The surface covered by the binder, a nanobody, was formed mostly by loops of the DUF4178 domain-containing protein from Rufibacter latericius, with some residues from its strands.

Target sequence: MICLFKEPGYTMNGFEVKEKSILPAQPLEVICPQCKNSIALFTFAQAKSVVCKRCSYLSEVQDGKLVPIQEVDKEKRDPLLPIGSEGRIQGVLYMVVGFLVYKEQNLKYRWREYVLFNPVHGYSFLSEYDGHWTFFRFISDFSIGAKRTLPALYYMDREFKLYNKYRSQVLSARGEFFWHITKDNSQHLEYIAPPTWSPLP

Starting nanobody: EVQLVESGGGLVQTGDSLRLSCAASGSLSSFTVSAWFRQAPGKQRELVARVDSGGSTYYADFAKVRFTISRDTAKQTVYLQMSSLRPEDTAVYYCAVGDLNRIYWGQGTQVTVSS

Computed backbone of the complex, before any changes:
């Protein structure tokens, strides 16, 4: 289970591919088992799955090598932010390391999602739908999430009410991911708090 | 400019405990994240653990049970407590701290676990 803070209203003016990365990266070179393309992994051995940028074949990372699983390109769609591009969000410099296209299970609703990485701050996400960008911060204090019921979630002594429930399916992906990607539907529960806002630590 | 100096490495036996220290030349409280990485010969440098300014931690799978990261902002020091050491833990261990887009790395300290 992954818990995230959702922050809409971003404009992505500043992500760009640099000639030299300004993040201290130490890429691992692995070989795509399907098309033999060389793939650079940037996340200091944190990747659990990889989807080849050339042939869209999903592999799991085992002992520094790729074990092939399946193709994950049911619809051609390019990222608006290229993998390897870098940008700053809330003062933190991130690199785009992964890209996914999701579809809602029963609707034609589709959106882009980006996996962002900083070597010491860890992972974050961006999503894009119809030109609207949303930033997601990782919630590191899982113990508060254990107080979740379907209509309510309690976090930092505040009640969040269920706002949206839907299922998603991965249509395509590229890059590296810190979780095992599947083509099975994933359930999403979105909760919203009253307007009493507190900054996160 | 921040300098990080790791210490506490050395040669130990399987099953031993070892505490690594990383002394920062500036205020550690000015950095939002502190981390330990390691690199074995012929392998990629990998994350061991990180801790943020709020005390939240993250551990690599191999470290979750046996290693503990902590900060002491009064001493400007980041620690890695390692227990139940195994030969596969042999590596150079690197301290890192980050703020905004600045990441500072130490020179590393060697840990060698025999037998």
């Amino acid at each position: 289970m992954i818990c995230l803070f959702k922050e809409p209203g971003y404009t992505m003016n500043g992500f760009e591919v640099k000639e030299k990365s300004i993040l201290p990266a130490q890429p691992l070179e692995v070989i795509c088992p399907q098309c033999k393309n060389s793939i650079a992994l940037f996340t200091f051995a944190q990747a659990k799955s990889v989807v080849c940028k050339r042939c869209s074949y999903l592999s799991e990372v085992q002992d520094g090598k790729l074990v092939p699983i399946q193709e994950v390109d049911k619809e051609k769609r390019d990222p608006l932010l290229p993998i390897g591009s870098e940008g700053r969000i809330q003062g933190v410099l991130y690199m785009v390391v992964g890209f996914l296209v999701y579809k809602e299970q029963n609707l034609k609703y589709r959106w882009r999602e980006y996996v962002l990485f900083n070597p010491v701050h860890g992972y974050s996400f961006l999503s894009e739908y119809d030109g609207h960008w949303t930033f997601f911060r990782f919630i590191s204090d899982f113990s508060i999430g254990a107080k979740r019921t379907l209509p309510a979630l309690y976090y930092m002594d505040r009640e969040f009410k269920l706002y949206n429930k839907y299922r998603s399916q991965v249509l395509s992906a590229r890059g590296e991911f810190f979780w095992h990607i599947t083509k099975d539907n994933s359930q999403h529960l979105e909760y919203i708090a009253p307007p009493t806002w507190s900054p996160l630590p | 400019e921040v300098q990080l100096v790791e210490s506490g490495g050395g040669l130990v036996q399987t099953g031993d405990s070892l505490r690594l220290s990383c002394a920062a030349s500036g205020s550690l409280s000015s950095f939002t994240v502190s981390a330990w990485f390691r690199q074995a010969p012929g392998k990629q440098r990998e994350l061991v653990a990180r801790v943020d300014s709020g005390g939240s931690t993250y551990y690599a799978d191999f470290a979750k049970v046996r290693f503990t990261i902590s900060r002491d902002t009064a001493k400007q020091t980041v620690y890695l407590q390692m227990s139940s050491l195994r030969p596969e833990d042999t590596a150079v261990y690197y301290c890192a701290v980050g703020d905004l887009n600045r990441i500072y790395w130490g020179q590393g300290t060697q840990v060698t676990v025999s037998s």

Numbering ran sequentially along each chain rather than following an antibody scheme. All structures, and all gains or losses of binding, were computed rather than measured.

At the start, nanobody framework residues F37, R45 and W105 gathered around target F44, and nanobody L47 shared a backbone hydrogen bond with it. CDR1 and CDR3 met the target loop carrying P119, V120 and H121. Each mutant was made from the template, the best design up to that point.

## Mutant V33L

The V33L variant was dropped, as it was predicted to bind worse. In CDR1, V33 had rested against target V120 and H121, whereas the leucine mutant could not be placed reliably. The longer side chain may have crowded this loop.

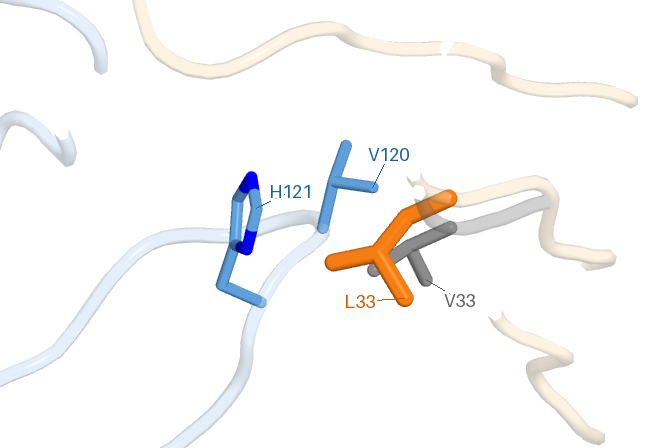
V33L beside target V120 and H121, with the old side chain in gray, the new one in orange and target residues in blue. These views use one predicted model apiece and draw its polar contacts as dashes; the discussion ignores those that don't recur across predictions.

## Mutant S56Y

Modelling S56Y suggested essentially unchanged binding, and the template was retained. S56 in CDR2 had only grazed target S140. With the much bulkier tyrosine, no dependable arrangement of the complex emerged, so contacts could not explain the neutral result.

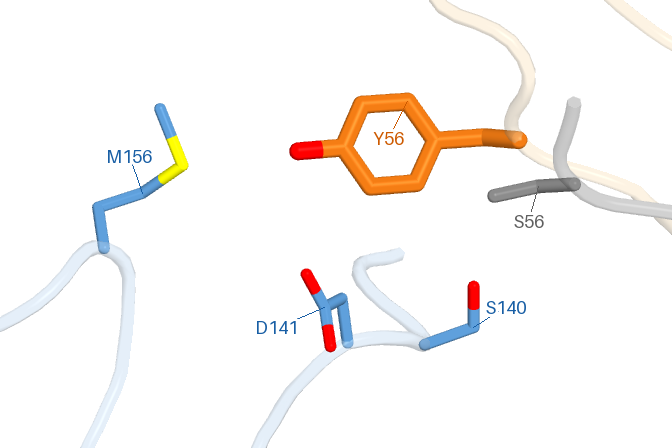
S56Y with target S140, D141 and M156.

## Mutant N101S

For N101S, predicted binding improved, and this mutant became the template. The CDR3 asparagine had lightly touched target I22, R88, G91 and L93, while serine brushed only R88 and G91. Nearby, the backbone of nanobody D99 gained a hydrogen bond to target H121, suggesting that the smaller residue let CDR3 settle more favorably.

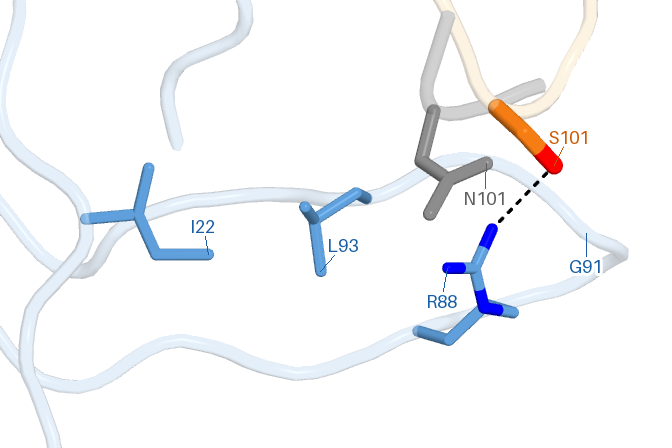
N101S with target I22, R88, G91 and L93.

## Mutant I103M

Under I103M, the interface was expected to weaken, and the mutation was discarded. I103 in CDR3 had lain against the nonpolar target residues P119 and V120; with methionine, the binding geometry was uncertain. A compact, branched side chain probably suited this patch better than a flexible one.

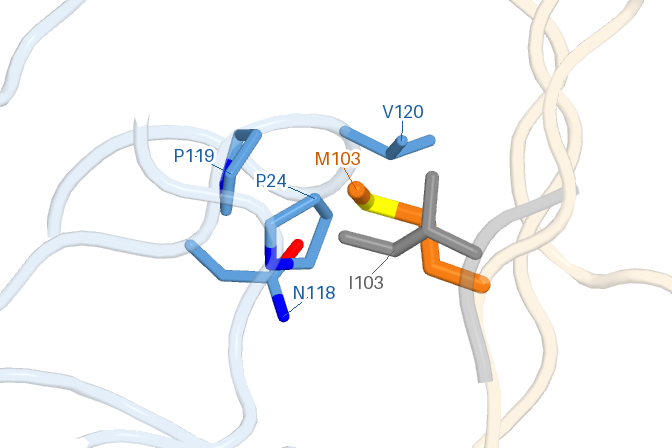
I103M near target P24, N118, P119 and V120.

## Mutant Y58F

The Y58F variant brought neither gain nor loss in predicted binding and was not adopted. Either ring at this CDR2 position only skimmed target Q46, so the tyrosine hydroxyl appeared dispensable. Nanobody Q44 gained a hydrogen bond to the backbone of target L41, without evident benefit.

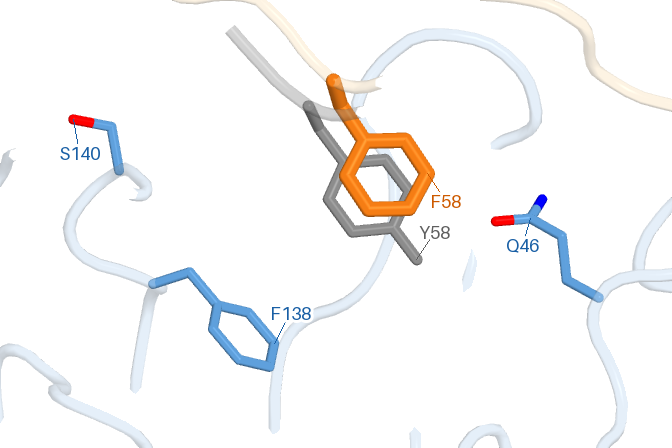
Y58F with target Q46, F138 and S140.

## Mutant G98E

Evaluation of G98E pointed to about the same predicted binding, leaving the template as it was. G98 in CDR3 had scarcely reached target V120 and H121; glutamate pressed against both and hydrogen-bonded to H121. Nanobody S101 also gained a hydrogen bond to the target G91 backbone. However, nanobody D99 lost its bond to H121 and nanobody L100 its packing against G91, so the changes may have cancelled.

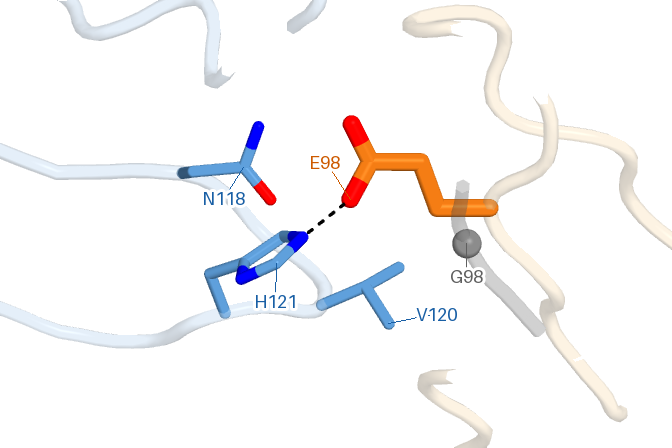
G98E beside target N118, V120 and H121.

## Mutant G98N

With G98N, computed binding deteriorated sharply, and glycine stayed. Its faint contacts with target V120 and H121 gave way to a complex that could not be modelled with confidence. Size alone was an unlikely cause, since the larger glutamate had been tolerated.

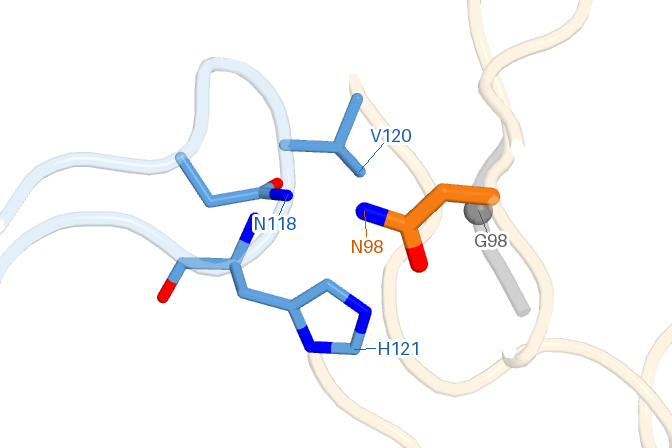
G98N laid onto the earlier design's pose, with target N118, V120 and H121.

## Mutant R50K

Under R50K, the modelled interface became much weaker, and the mutant was rejected. R50 in CDR2 had made glancing contacts with target Q46, V120, H121 and G122, while lysine yielded no reliable placement. Both residues are positively charged, which suggested that arginine's reach or its broad hydrogen-bonding group mattered.

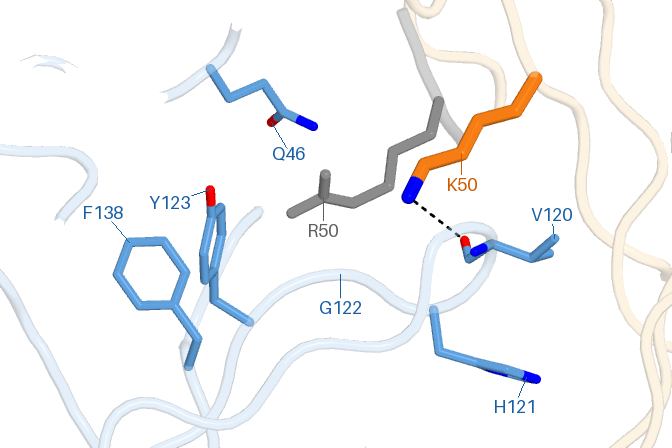
R50K with target Q46, V120, H121, G122, Y123 and F138.

## Mutant G98V

The G98V variant was set aside, with far worse predicted binding. Glycine had sat just within reach of target V120 and H121, but valine left the nanobody's position unresolved. Branching so near the backbone may have strained CDR3 or obstructed the target loop.

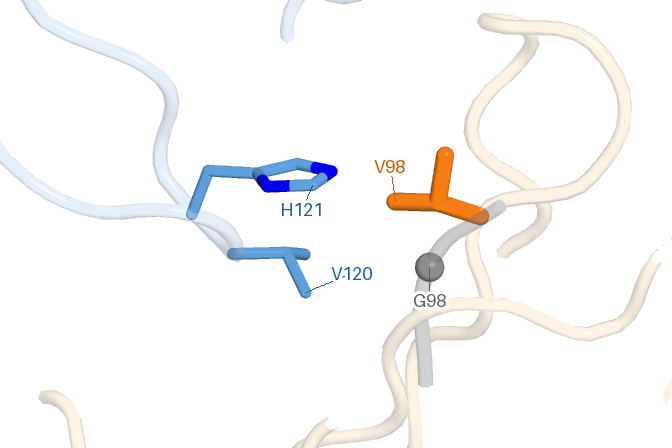
G98V beside target V120 and H121.

## Mutant G98A

Calculations on G98A suggested better binding, and the mutation joined N101S in the template. Alanine packed against target V120, which glycine had hardly touched. Its methyl group plausibly filled a small nonpolar gap, and may also have made CDR3 less flexible.

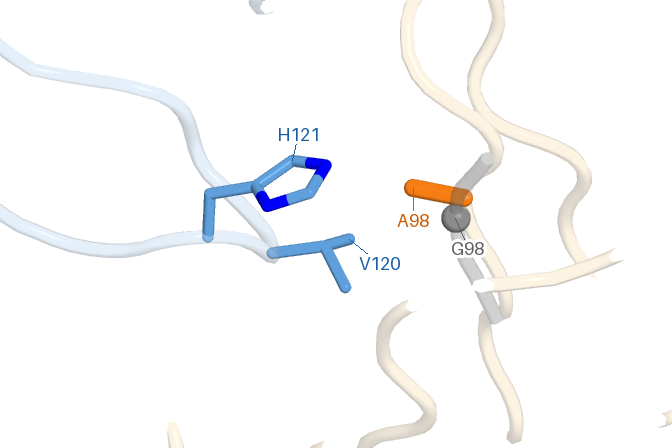
G98A beside target V120 and H121.

## Mutant V33S

The result for V33S was improved predicted binding, and it was carried forward. Serine preserved valine's packing against target V120 and H121 and added a hydrogen bond to H121. Nanobody R50 now also packed against target G122, and nanobody A98 against H121. The small polar residue seemed to give the histidine a partner while allowing a closer fit.

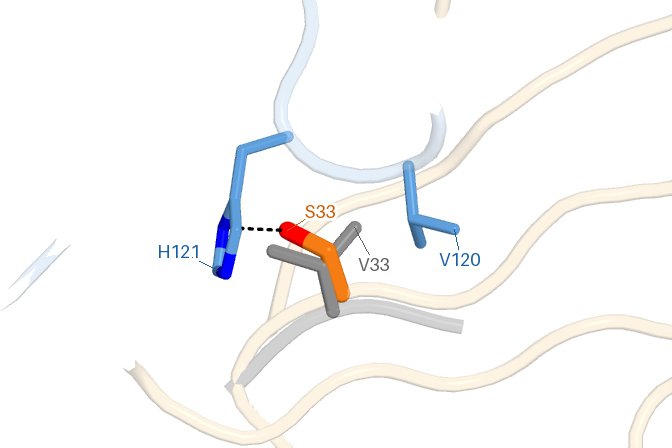
V33S beside target V120 and H121.

## Mutant Y58G

Under Y58G, the interface was predicted to be neither stronger nor weaker, and tyrosine was kept. A marginal contact with target Q46 was exchanged for one with target S140, and nanobody R50 gained a hydrogen bond to the target V120 backbone. Even the whole ring appeared to contribute little.

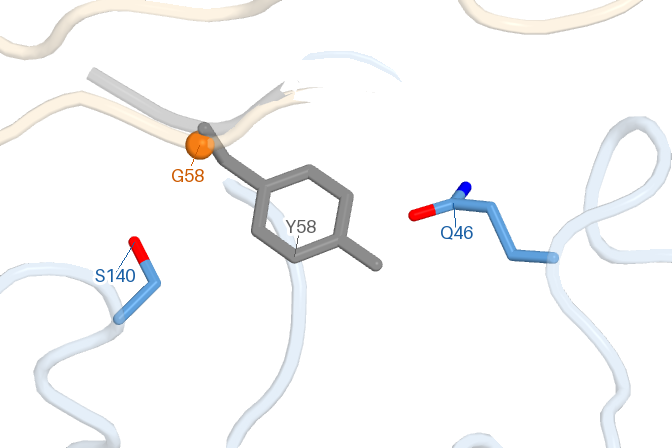
Y58G with target Q46 and S140.

## Mutant I103F

The I103F variant bound worse in the calculations and was dropped. Phenylalanine lay against target I22 and gave up isoleucine's contacts with target P119 and V120. Together with I103M, this implied that the patch required a particular shape as well as nonpolar character.

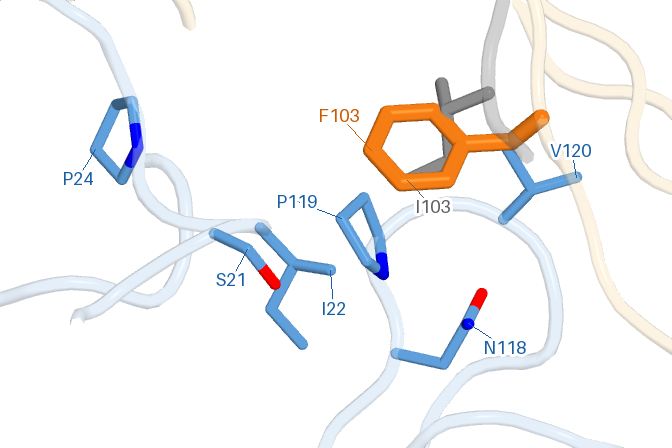
I103F with target S21, I22, P24, N118, P119 and V120.

## Mutant S33L

Modelling S33L indicated far poorer binding, so serine remained. It had both packed against target V120 and H121 and hydrogen-bonded to the latter, whereas leucine again gave no trustworthy complex. The penalty exceeded that of V33L, perhaps because this template had a hydrogen bond to lose.

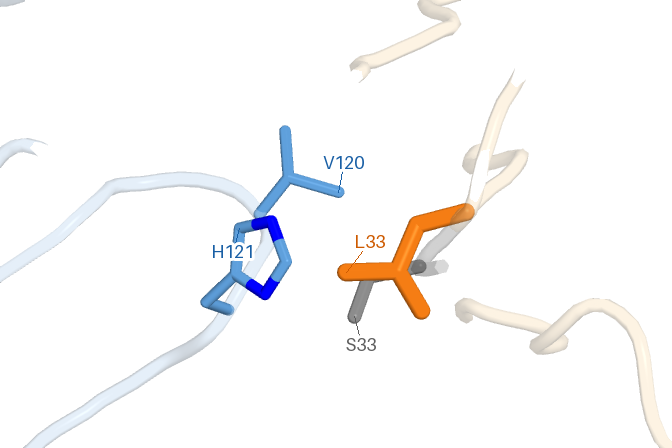
S33L beside target V120 and H121.

## Mutant Y58L

For Y58L, predicted binding held steady, and the template was unchanged. Tyrosine had only brushed target Q46, and leucine made no persistent target contact, consistent with a position at the edge of the interface.

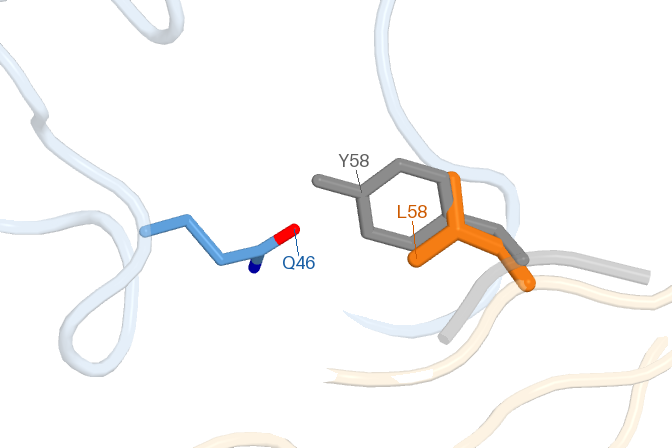
Y58L with target Q46.

## The final design

The best design carried V33S+G98A+N101S and was predicted to bind far better than the starting nanobody.

Final sequence: EVQLVESGGGLVQTGDSLRLSCAASGSLSSFTSSAWFRQAPGKQRELVARVDSGGSTYYADFAKVRFTISRDTAKQTVYLQMSSLRPEDTAVYYCAVADLSRIYWGQGTQVTVSS

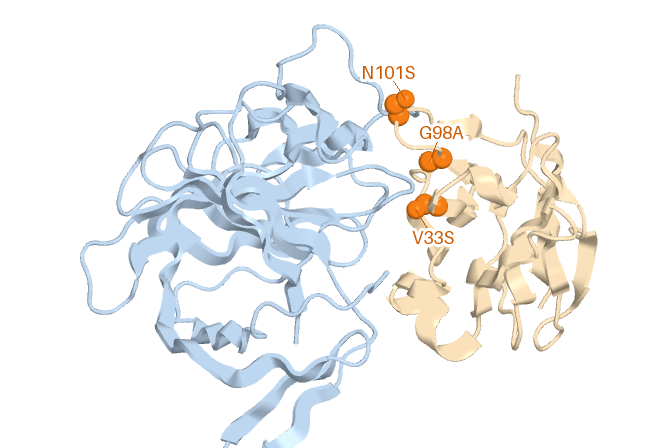
The final complex, with the target in pale blue, the nanobody in pale orange and the side chains of V33S+G98A+N101S as orange spheres.

Its confidently modelled interface retained the framework contacts around target F44. Nanobody R50 and S56 hydrogen-bonded to target Q46 and S140, respectively, and nanobody D61 formed a salt bridge with target K48. The framework was never mutated, so its importance was inferred from contacts alone.

Overall, the predictions favored a nanobody that held aromatic F37 and W105 against target F44 and fitted closely around the target loop from P119 to G122. On the nanobody, that fit called for a small hydrogen-bonding serine at 33, alanine at 98, serine rather than asparagine at 101, branched nonpolar isoleucine at 103 and arginine at 50. Position 58 tolerated every replacement tried. The predictions disfavored leucine at 33, lysine at 50, asparagine or valine at 98, and methionine or phenylalanine at 103.